Researcher: The target is an FkbM family methyltransferase from an unclassified Methylobacterium.

Target sequence: METQFLKVFKSILDVRESLDASIRDIKGVLNPGRDGHGDQVDFLIYAARRAALSNAQLLQDLWVLYELGQKRNGYFVELGACDGSTLSNTLLLEEVFGWQGAVAEPARIWHDKLRAKRTCFITDRCVYTEDGAKLPFNETPEAEFSTLDALSYADLHAGRRRSGVRYDVETVTLRSFLRAADAPRQIEYLSIDTEGSEYDILRDFDFAEYDIRLLTVEHNYTDRRNDICDLMQRNRYRRKFEAFSMFDDWYVKG

Starting minibinder sequence: MTKAEIKKAINETKIQMFDTYELDFQDDDSGEDETPAGIARNAEWNKRLAELQARLEYLKSQL

Computed backbone of the complex, before any changes:
């Protein structure tokens, strides 16, 4: 009979073997510069080796570091920060690479953990289309899916949102949020995961006033994905690594 | 060590892990990894990562 200690030990061996095999498969099938997939292969190898140091759900923090050559002391902005640590796209940048930044999280359930974890600028305002509106916010039982109440039924998580707790939140535009944070004109990374408002937030934003180098925008396969992509292209961004960025689109200013 | 000093040491250890992963092989496919010198470098590299991981776990335990 297999003991719990033996089962755990076998799991450890399997993880090590699987990682080594994945790296060998990447190197054996795709060679940088020979098959036209050099950049994609370079990132996959970079990410595979560093995956245990990532906090992000899709390794977005590692993608940012890859694109910027592991730049220290950059500036980040994160919309939808939750507790500030679990699956955070920006915690690694702040804690390890010394970045400063601004985060927004309207869901009250996260505020104590977020303020305890992060030292950057934090707002409890809901980043949206106008300043100073008071709008119903839907804080769901699985609080990662919280969004403005009017958006609660617009994506594949709509069933989870029917049982949420509703309360008013005060809104702020992305521009006004950045001004309140005293954000620099040059922003290395913007992470947007607001569970339905991403296009609305970006639509009227002046990309000439703030020079944002990299963005990750969660689309969750909604109809808004194409609208966001068209908006970003008009502002001289190109999408990158769409073969594996899943429910995100990753944008680089080109 | 204070909590602030421990957190700083944790972050320095993580940076060293990032730097150590960057030094991995520089795979130009020269075959150097299979020479006695290449085998020794890979062993030292793996030892370095194990030491950094152990240091990271130790520092985390001090918080």
């Amino acid at each position: 009979m297999e003991t719990q200690f033996l089962k755990v030990f076998k799991s450890i061996l399997d993880v090590r073997e699987s990682l080594d095999a994945s790296i060998r498969d990447i190197k054996g099938v795709l060679n940088p510069g020979r098959d036209g997939h050099g950049d994609q292969v370079d990132f996959l190898i970079y990410a595979a080796r560093r995956a245990a140091l990532s906090n992000a759900q899709l390794l977005q923090d590692l993608w940012v570091l890859y694109e910027l050559g592991q730049k220290r002391n950059g500036y980040f902005v994160e919309l939808g920060a939750c507790d500030g640590s679990t699956l955070s796209n920006t915690l690694l940048l702040e804690e390890v690479f010394g970045w400063q930044g601004a985060v927004a999280e309207p869901a009250r359930i996260w505020h104590d953990k977020l303020r305890a974890k992060r030292t950057c600028f934090i707002t409890d305002r809901c980043v949206y289309t106008e300043d100073g509106a008071k709008l119903p916010f839907n804080e769901t039982p699985e609080a990662e899916f919280s969004t403005l109440d009017a958006l609660s039924y617009a994506d594949l998580h709509a069933g989870r949102r029917r049982s949420g707790v509703r309360y008013d939140v005060e809104t702020v535009t992305l521009r006004s949020f950045l001004r309140a944070a005293d954000a620099p004109r040059q922003i290395e990374y913007l992470s947007i995961d607001t569970e339905g408002s991403e296009y609305d937030i970006l639509r009227d934003f002046d990309f000439a006033e703030y020079d944002i180098r990299l963005l990750t925008v969660e689309h969750n396969y909604t109809d808004r994905r194409n609208d966001i992509c068209d908006l970003m292209q008009r502002n001289r961004y190109r999408r990158k690594f769409e073969a594996f960025s899943m429910f995100d689109d990753w944008y680089v200013k080109g | 060590m204070t909590k602030a000093e421990i957190k700083k040491a944790i972050n320095e250890t993580k940076i060293q892990m990032f730097d150590t992963y960057e030094l991995d092989f520089q795979d130009d496919d020269s075959g150097e990894d299979e020479t006695p010198a290449g085998i020794a470098r890979n062993a030292e590299w793996n030892k370095r990562l194990a030491e950094l991981q152990a240091r990271l776990e130790y520092l985390k335990s001090q918080l």

Modeller: Every structure and binding outcome discussed here is a computational prediction, not a measurement.

Researcher: True or false: compared with the starting design, our first reference, K14E changes binding very little.

Modeller: False; predicted binding deteriorates sharply. Binder K14, on the first helix, rests against target V96, but with glutamate there is no reliable model of the complex. The new negative charge may be unwelcome near target E95. The reference stays.

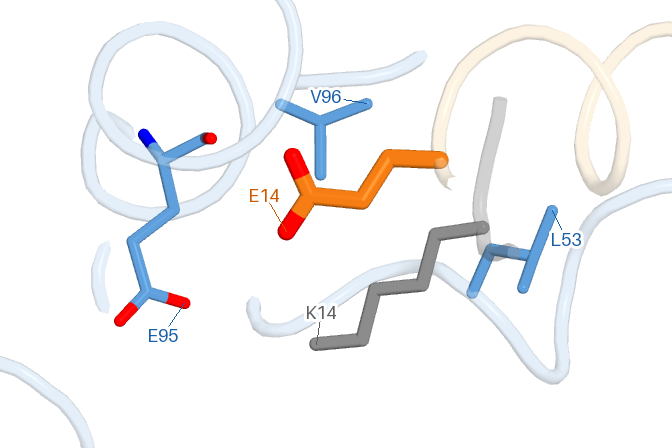
K14E beside target L53, E95 and V96, with the old side chain gray, the new one orange and target residues blue. Each close-up shows one of several predicted models, with close polar atoms joined by dashes; the text follows the consensus of the predictions, so the two can differ.

Researcher: Characterise the binding outcome of F18I+Y21L.

Modeller: Severely impaired binding is predicted, so neither is kept. Binder F18 sits in a largely hydrophobic pocket formed by target R50, L53, L62, L65, Q70, L92 and F97, while binder Y21 lies against target R49, R50 and L53. The variant cannot be placed with confidence. Smaller side chains probably cover these surfaces poorly, though their separate effects are unknown.

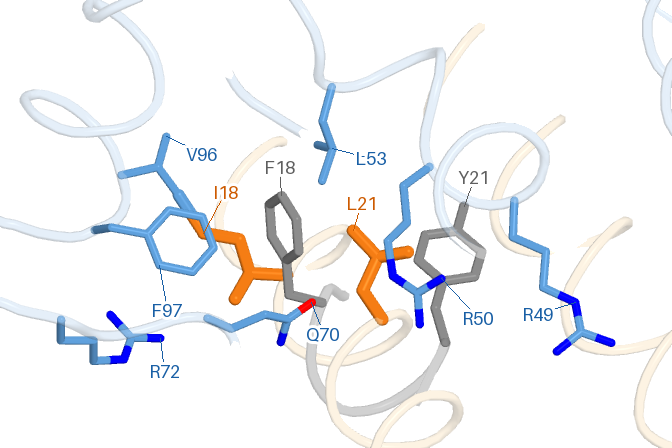
F18I+Y21L with target R49, R50, L53, Q70 and F97.

Researcher: Does D28Y render the binder less effective?

Modeller: No, it is predicted to be more effective, and becomes the reference. Binder D28, further along the first helix, has no consistent partner, whereas tyrosine reaches target K27, L30 and I45, plausibly burying nonpolar surface under its ring. The binder also shifts: its K14 meets target L53, and its backbone at F18 and T20 hydrogen-bonds to target R50. In exchange, binder Y21 leaves target R49 and R50, and binder D24 loses its salt bridge to R49.

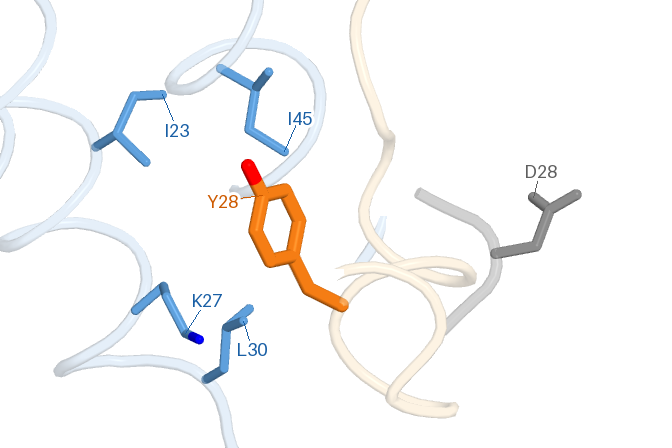
D28Y with target I23, K27, L30 and I45, the old binder overlaid on the new placement.

Researcher: Predict the direction in which F18Q shifts affinity.

Modeller: Downward; predicted affinity drops steeply, and the reference stands. Phenylalanine fills the pocket around target L53, L62, L65 and F97, while glutamine yields no convincing complex. Burying a polar amide among those residues likely costs hydrogen bonds to water that the pocket cannot replace.

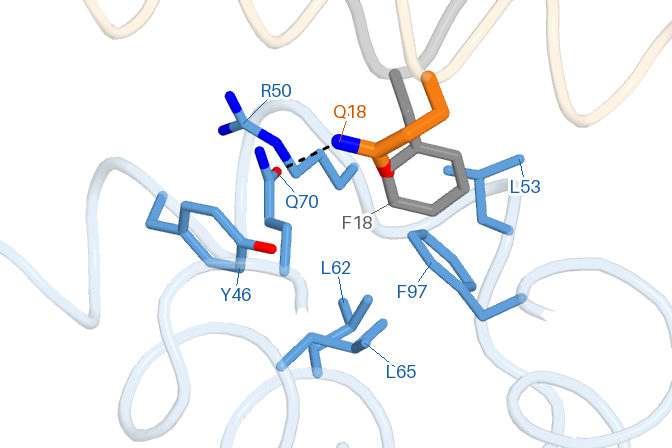
F18Q among target R50, L53, L62, L65 and F97.

Researcher: Would T20E disrupt binding?

Modeller: Yes, modelled binding is badly disrupted, so threonine stays. Binder T20 hydrogen-bonds to target R50 through both backbone and side chain. Glutamate might seem a natural partner for arginine, yet it makes no lasting contact. The binder moves, restoring its Y21 contacts with target R49 and R50 but pulling its E22 off target I45 and R49, and its F25 off target L30. The longer side chain may not suit this close approach.

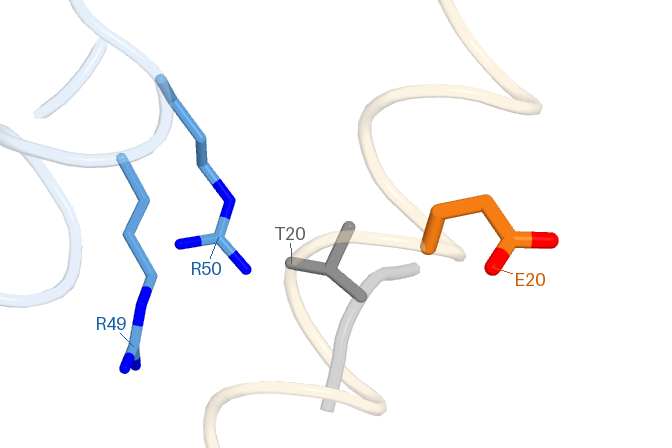
T20E beside target R49 and R50.

Researcher: True or false: F18I+F25Y changes binding very little.

Modeller: False; computed binding deteriorates greatly, and both are dropped. In the reference, binder F18 occupies the pocket, while binder F25 touches target L30, G38 and V41 and hydrogen-bonds through its backbone to target D42. The variant has no dependable bound arrangement. Isoleucine branches close to the backbone and may fit poorly, but the added tyrosine hydroxyl could also contribute.

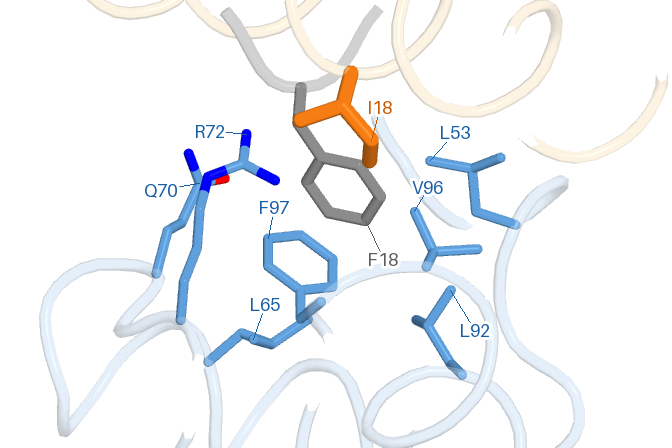
F18I with target L53, L65, L92 and F97.

Researcher: Characterise the outcome of F18I+N46D.

Modeller: Heavily impaired binding is expected, leaving the reference unchanged. Besides altering the pocket residue, this replaces binder N46, which hydrogen-bonds to target R49 from the second helix. Aspartate could in principle pair with that arginine, but no trustworthy complex emerges. F18I is a recurring suspect, although this round does not isolate it.

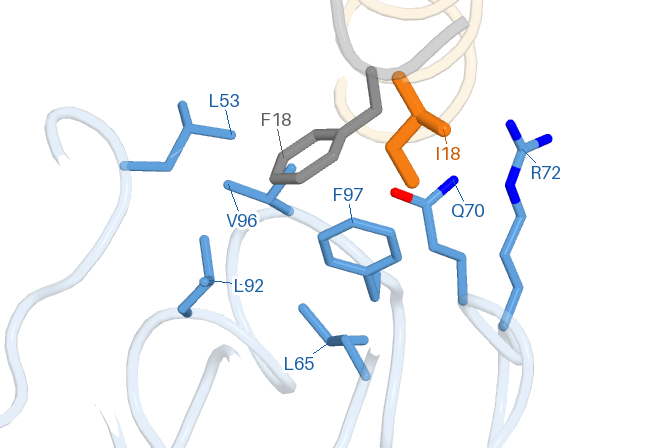
F18I with target L53, Q70, R72, V96 and F97.

Researcher: Does F18W make the binder less effective?

Modeller: Yes, far less effective in the prediction, so it is not kept. Phenylalanine nestles among the target's pocket leucines and F97, whereas the tryptophan variant finds no clear placement. Its larger double ring is probably too bulky, suggesting that hydrophobicity alone is not enough.

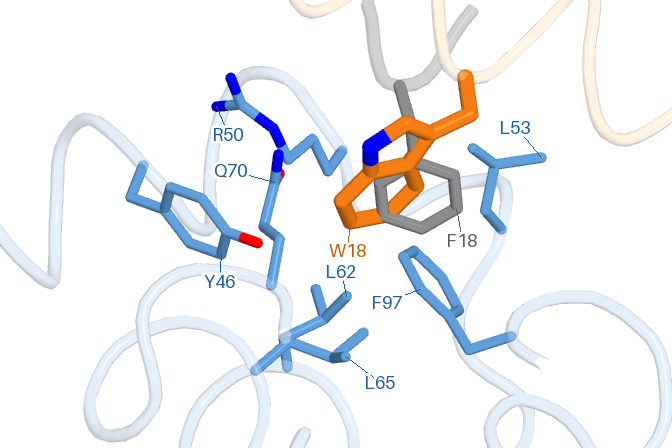
F18W among target Y46, L53, L62, L65 and F97.

Researcher: Which way does T20W+L56K shift affinity?

Modeller: Downward; expected affinity falls a long way, and the reference holds. Binder T20 hydrogen-bonds to target R50, while binder L56, on the second helix, only grazes target L53. The variant's contacts cannot be reliably assigned. Tryptophan removes a hydroxyl and adds bulk, and lysine may disturb the binder's own packing; either could be responsible.

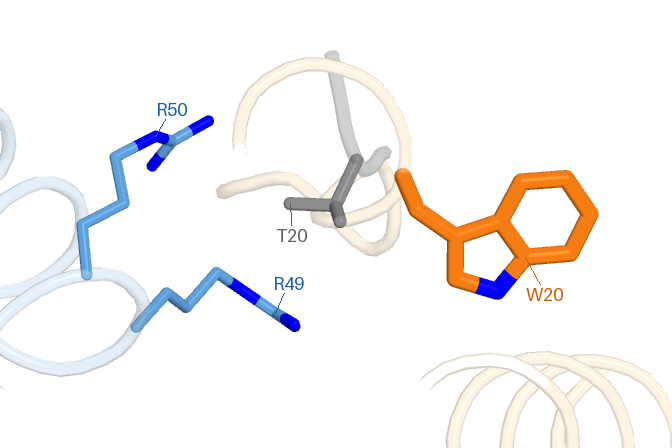
T20W beside target R49 and R50.

Researcher: Would N11H disrupt binding?

Modeller: Yes, predicted binding is severely disrupted, so asparagine stays. Binder N11, early in the first helix, hydrogen-bonds to the backbone of target E95. With histidine, no credible complex forms in the model. A larger, rigid ring may be hard to accommodate so near the target's main chain.

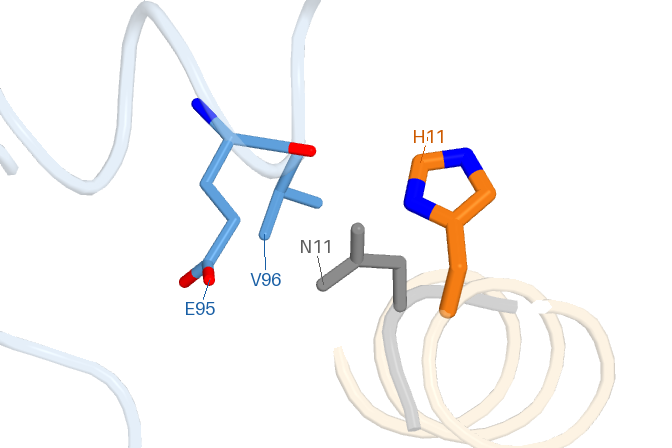
N11H beside target E95 and V96.

Researcher: True or false: K14I+F18I changes binding very little.

Modeller: False; modelled binding deteriorates drastically, and neither carries forward. Binder K14 lies across target L53 and V96, next to the pocket holding binder F18. With both replaced, the binder's position is uncertain. Isoleucine may lack both lysine's reach and phenylalanine's shape, but the blame cannot be divided.

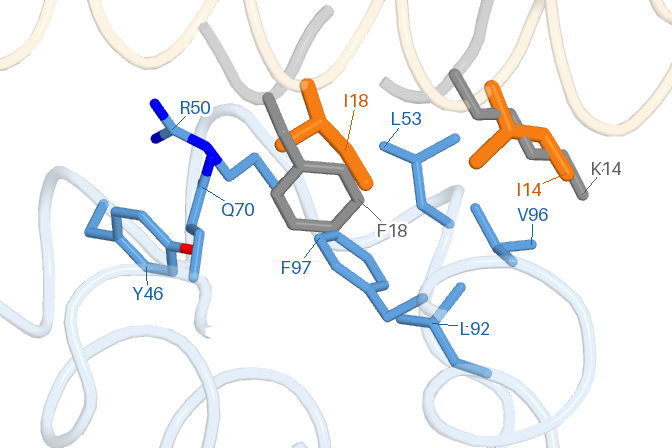
K14I+F18I with target R50, L53, L92, V96 and F97.

Researcher: Characterise the outcome of I15L+D24Q.

Modeller: Greatly improved binding is predicted, and the pair joins D28Y in the reference. Binder I15 touches target V96 and F97; leucine keeps both and also reaches target R72. Binder D24 sits near the like-charged target D42, whereas neutral glutamine just brushes target R49.

The binder resettles, its D19 forming a salt bridge with target R72, its Y21 hydrogen-bonding to the backbone of target R49, and its N11 leaning on target E95. It gives up the backbone bonds from F18 and T20 to target R50, and the E22 contact with target I45. Better packing and reduced repulsion are both plausible, so neither substitution gets sole credit.

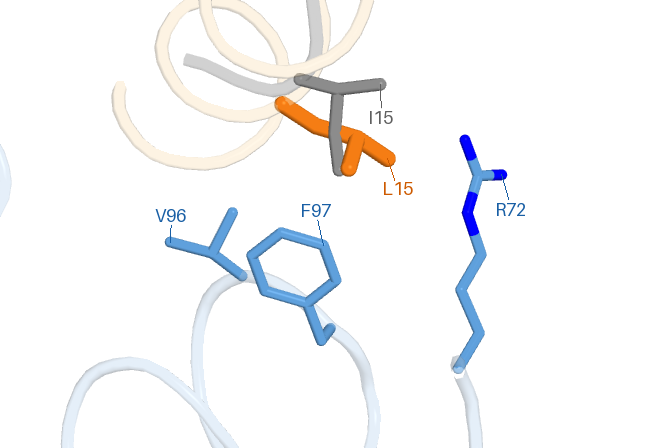
I15L beside target R72, V96 and F97.

Researcher: Does L15W+Y28K render the binder less effective?

Modeller: Yes, much less effective by prediction, so the reference stays. Binder L15 fits against target R72, V96 and F97. Binder Y28 now hydrogen-bonds to target H37 and D42 and rests on I45. The variant has no well-defined bound position. Tryptophan may crowd the first patch, and lysine, despite a charge complementary to target D42, cannot reproduce tyrosine's ring and hydroxyl.

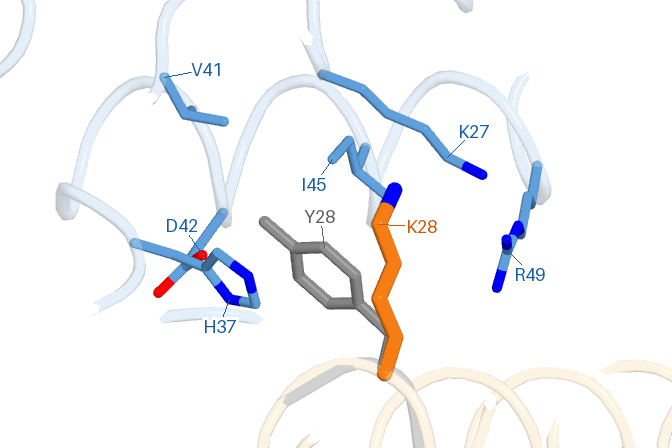
Y28K with target K27, H37, D42 and I45, the variant overlaid on the earlier design's placement.

Researcher: Predict how F18M+D29K shifts affinity.

Modeller: Upward; computed affinity rises, and both enter the reference. Binder M18 keeps phenylalanine's contacts with target R50, L53 and F97, loses those with L62, L65 and L92, and hydrogen-bonds through its backbone to target Q70. Flexible, nonpolar methionine apparently adapts to the pocket. Binder D29 lies near target D42, while lysine only skims D42 and H37, so relief of repulsion is a likelier benefit than any new bond. Methionine may be helpful or merely tolerated.

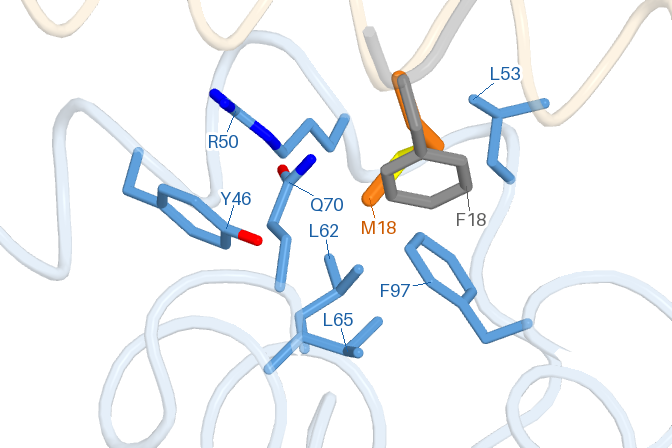
F18M among target R50, L53, L62, L65, Q70 and F97.

Researcher: Would N11S disrupt binding?

Modeller: No, predicted binding looks undisturbed, and the reference keeps asparagine. Binder N11 now rests against target E95 and V96, while serine hydrogen-bonds to the backbone of E95. Together with the histidine round, this suggests that the site suits small polar side chains.

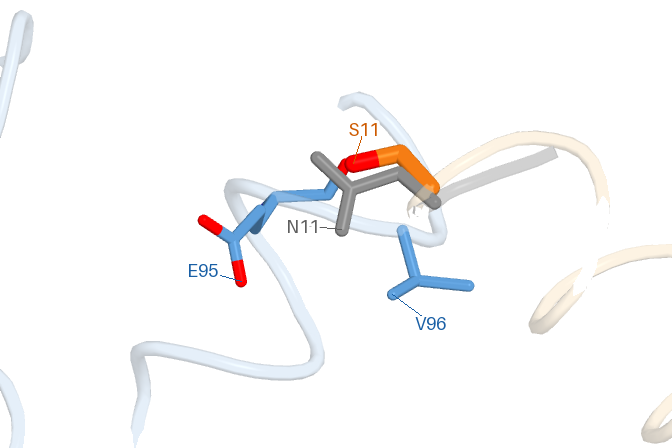
N11S beside target E95 and V96.

Researcher: Which design is best overall?

Modeller: The one carrying I15L+F18M+D24Q+D28Y+D29K. Its predicted binding is far better than that of the start, and its interface is modelled with confidence.

Final sequence: MTKAEIKKAINETKLQMMDTYELQFQDYKSGEDETPAGIARNAEWNKRLAELQARLEYLKSQL

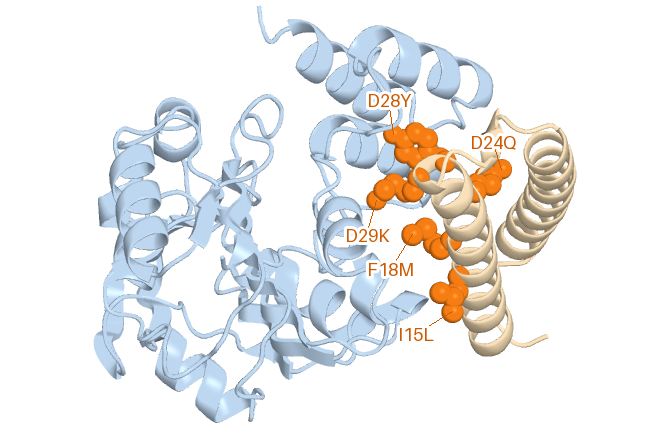
The whole final complex, with the target pale blue, the binder pale orange and side chains that differ from the start as orange spheres.

Researcher: What does this target want from a binder?

Modeller: The predictions favor a helix presenting K14, L15, M17 and M18 to the nonpolar patch around target L53, V96 and F97. Binder position 18 accepts phenylalanine or methionine, and position 11 takes small, polar asparagine or serine. Further along, aromatic residues extend the interface: binder Y21 against target R49, R50 and L53, binder F25 against target D42, Y46 and Y66, and binder Y28 on target I45, with hydrogen bonds to H37 and D42.

Charge appears to depend on location. Binder D19 pairs with target R72, binder E22 with target R50, and the binder's loop residues D33 and E34 with target K27. Near target D42, however, the favored designs replace the aspartates at binder positions 24 and 29 with glutamine and lysine.

The predictions argue against glutamate at binder positions 14 or 20, histidine at 11, and glutamine or tryptophan at 18. Isoleucine at 18 and tryptophan at 15 or 20 also look risky, though they appear only alongside other substitutions.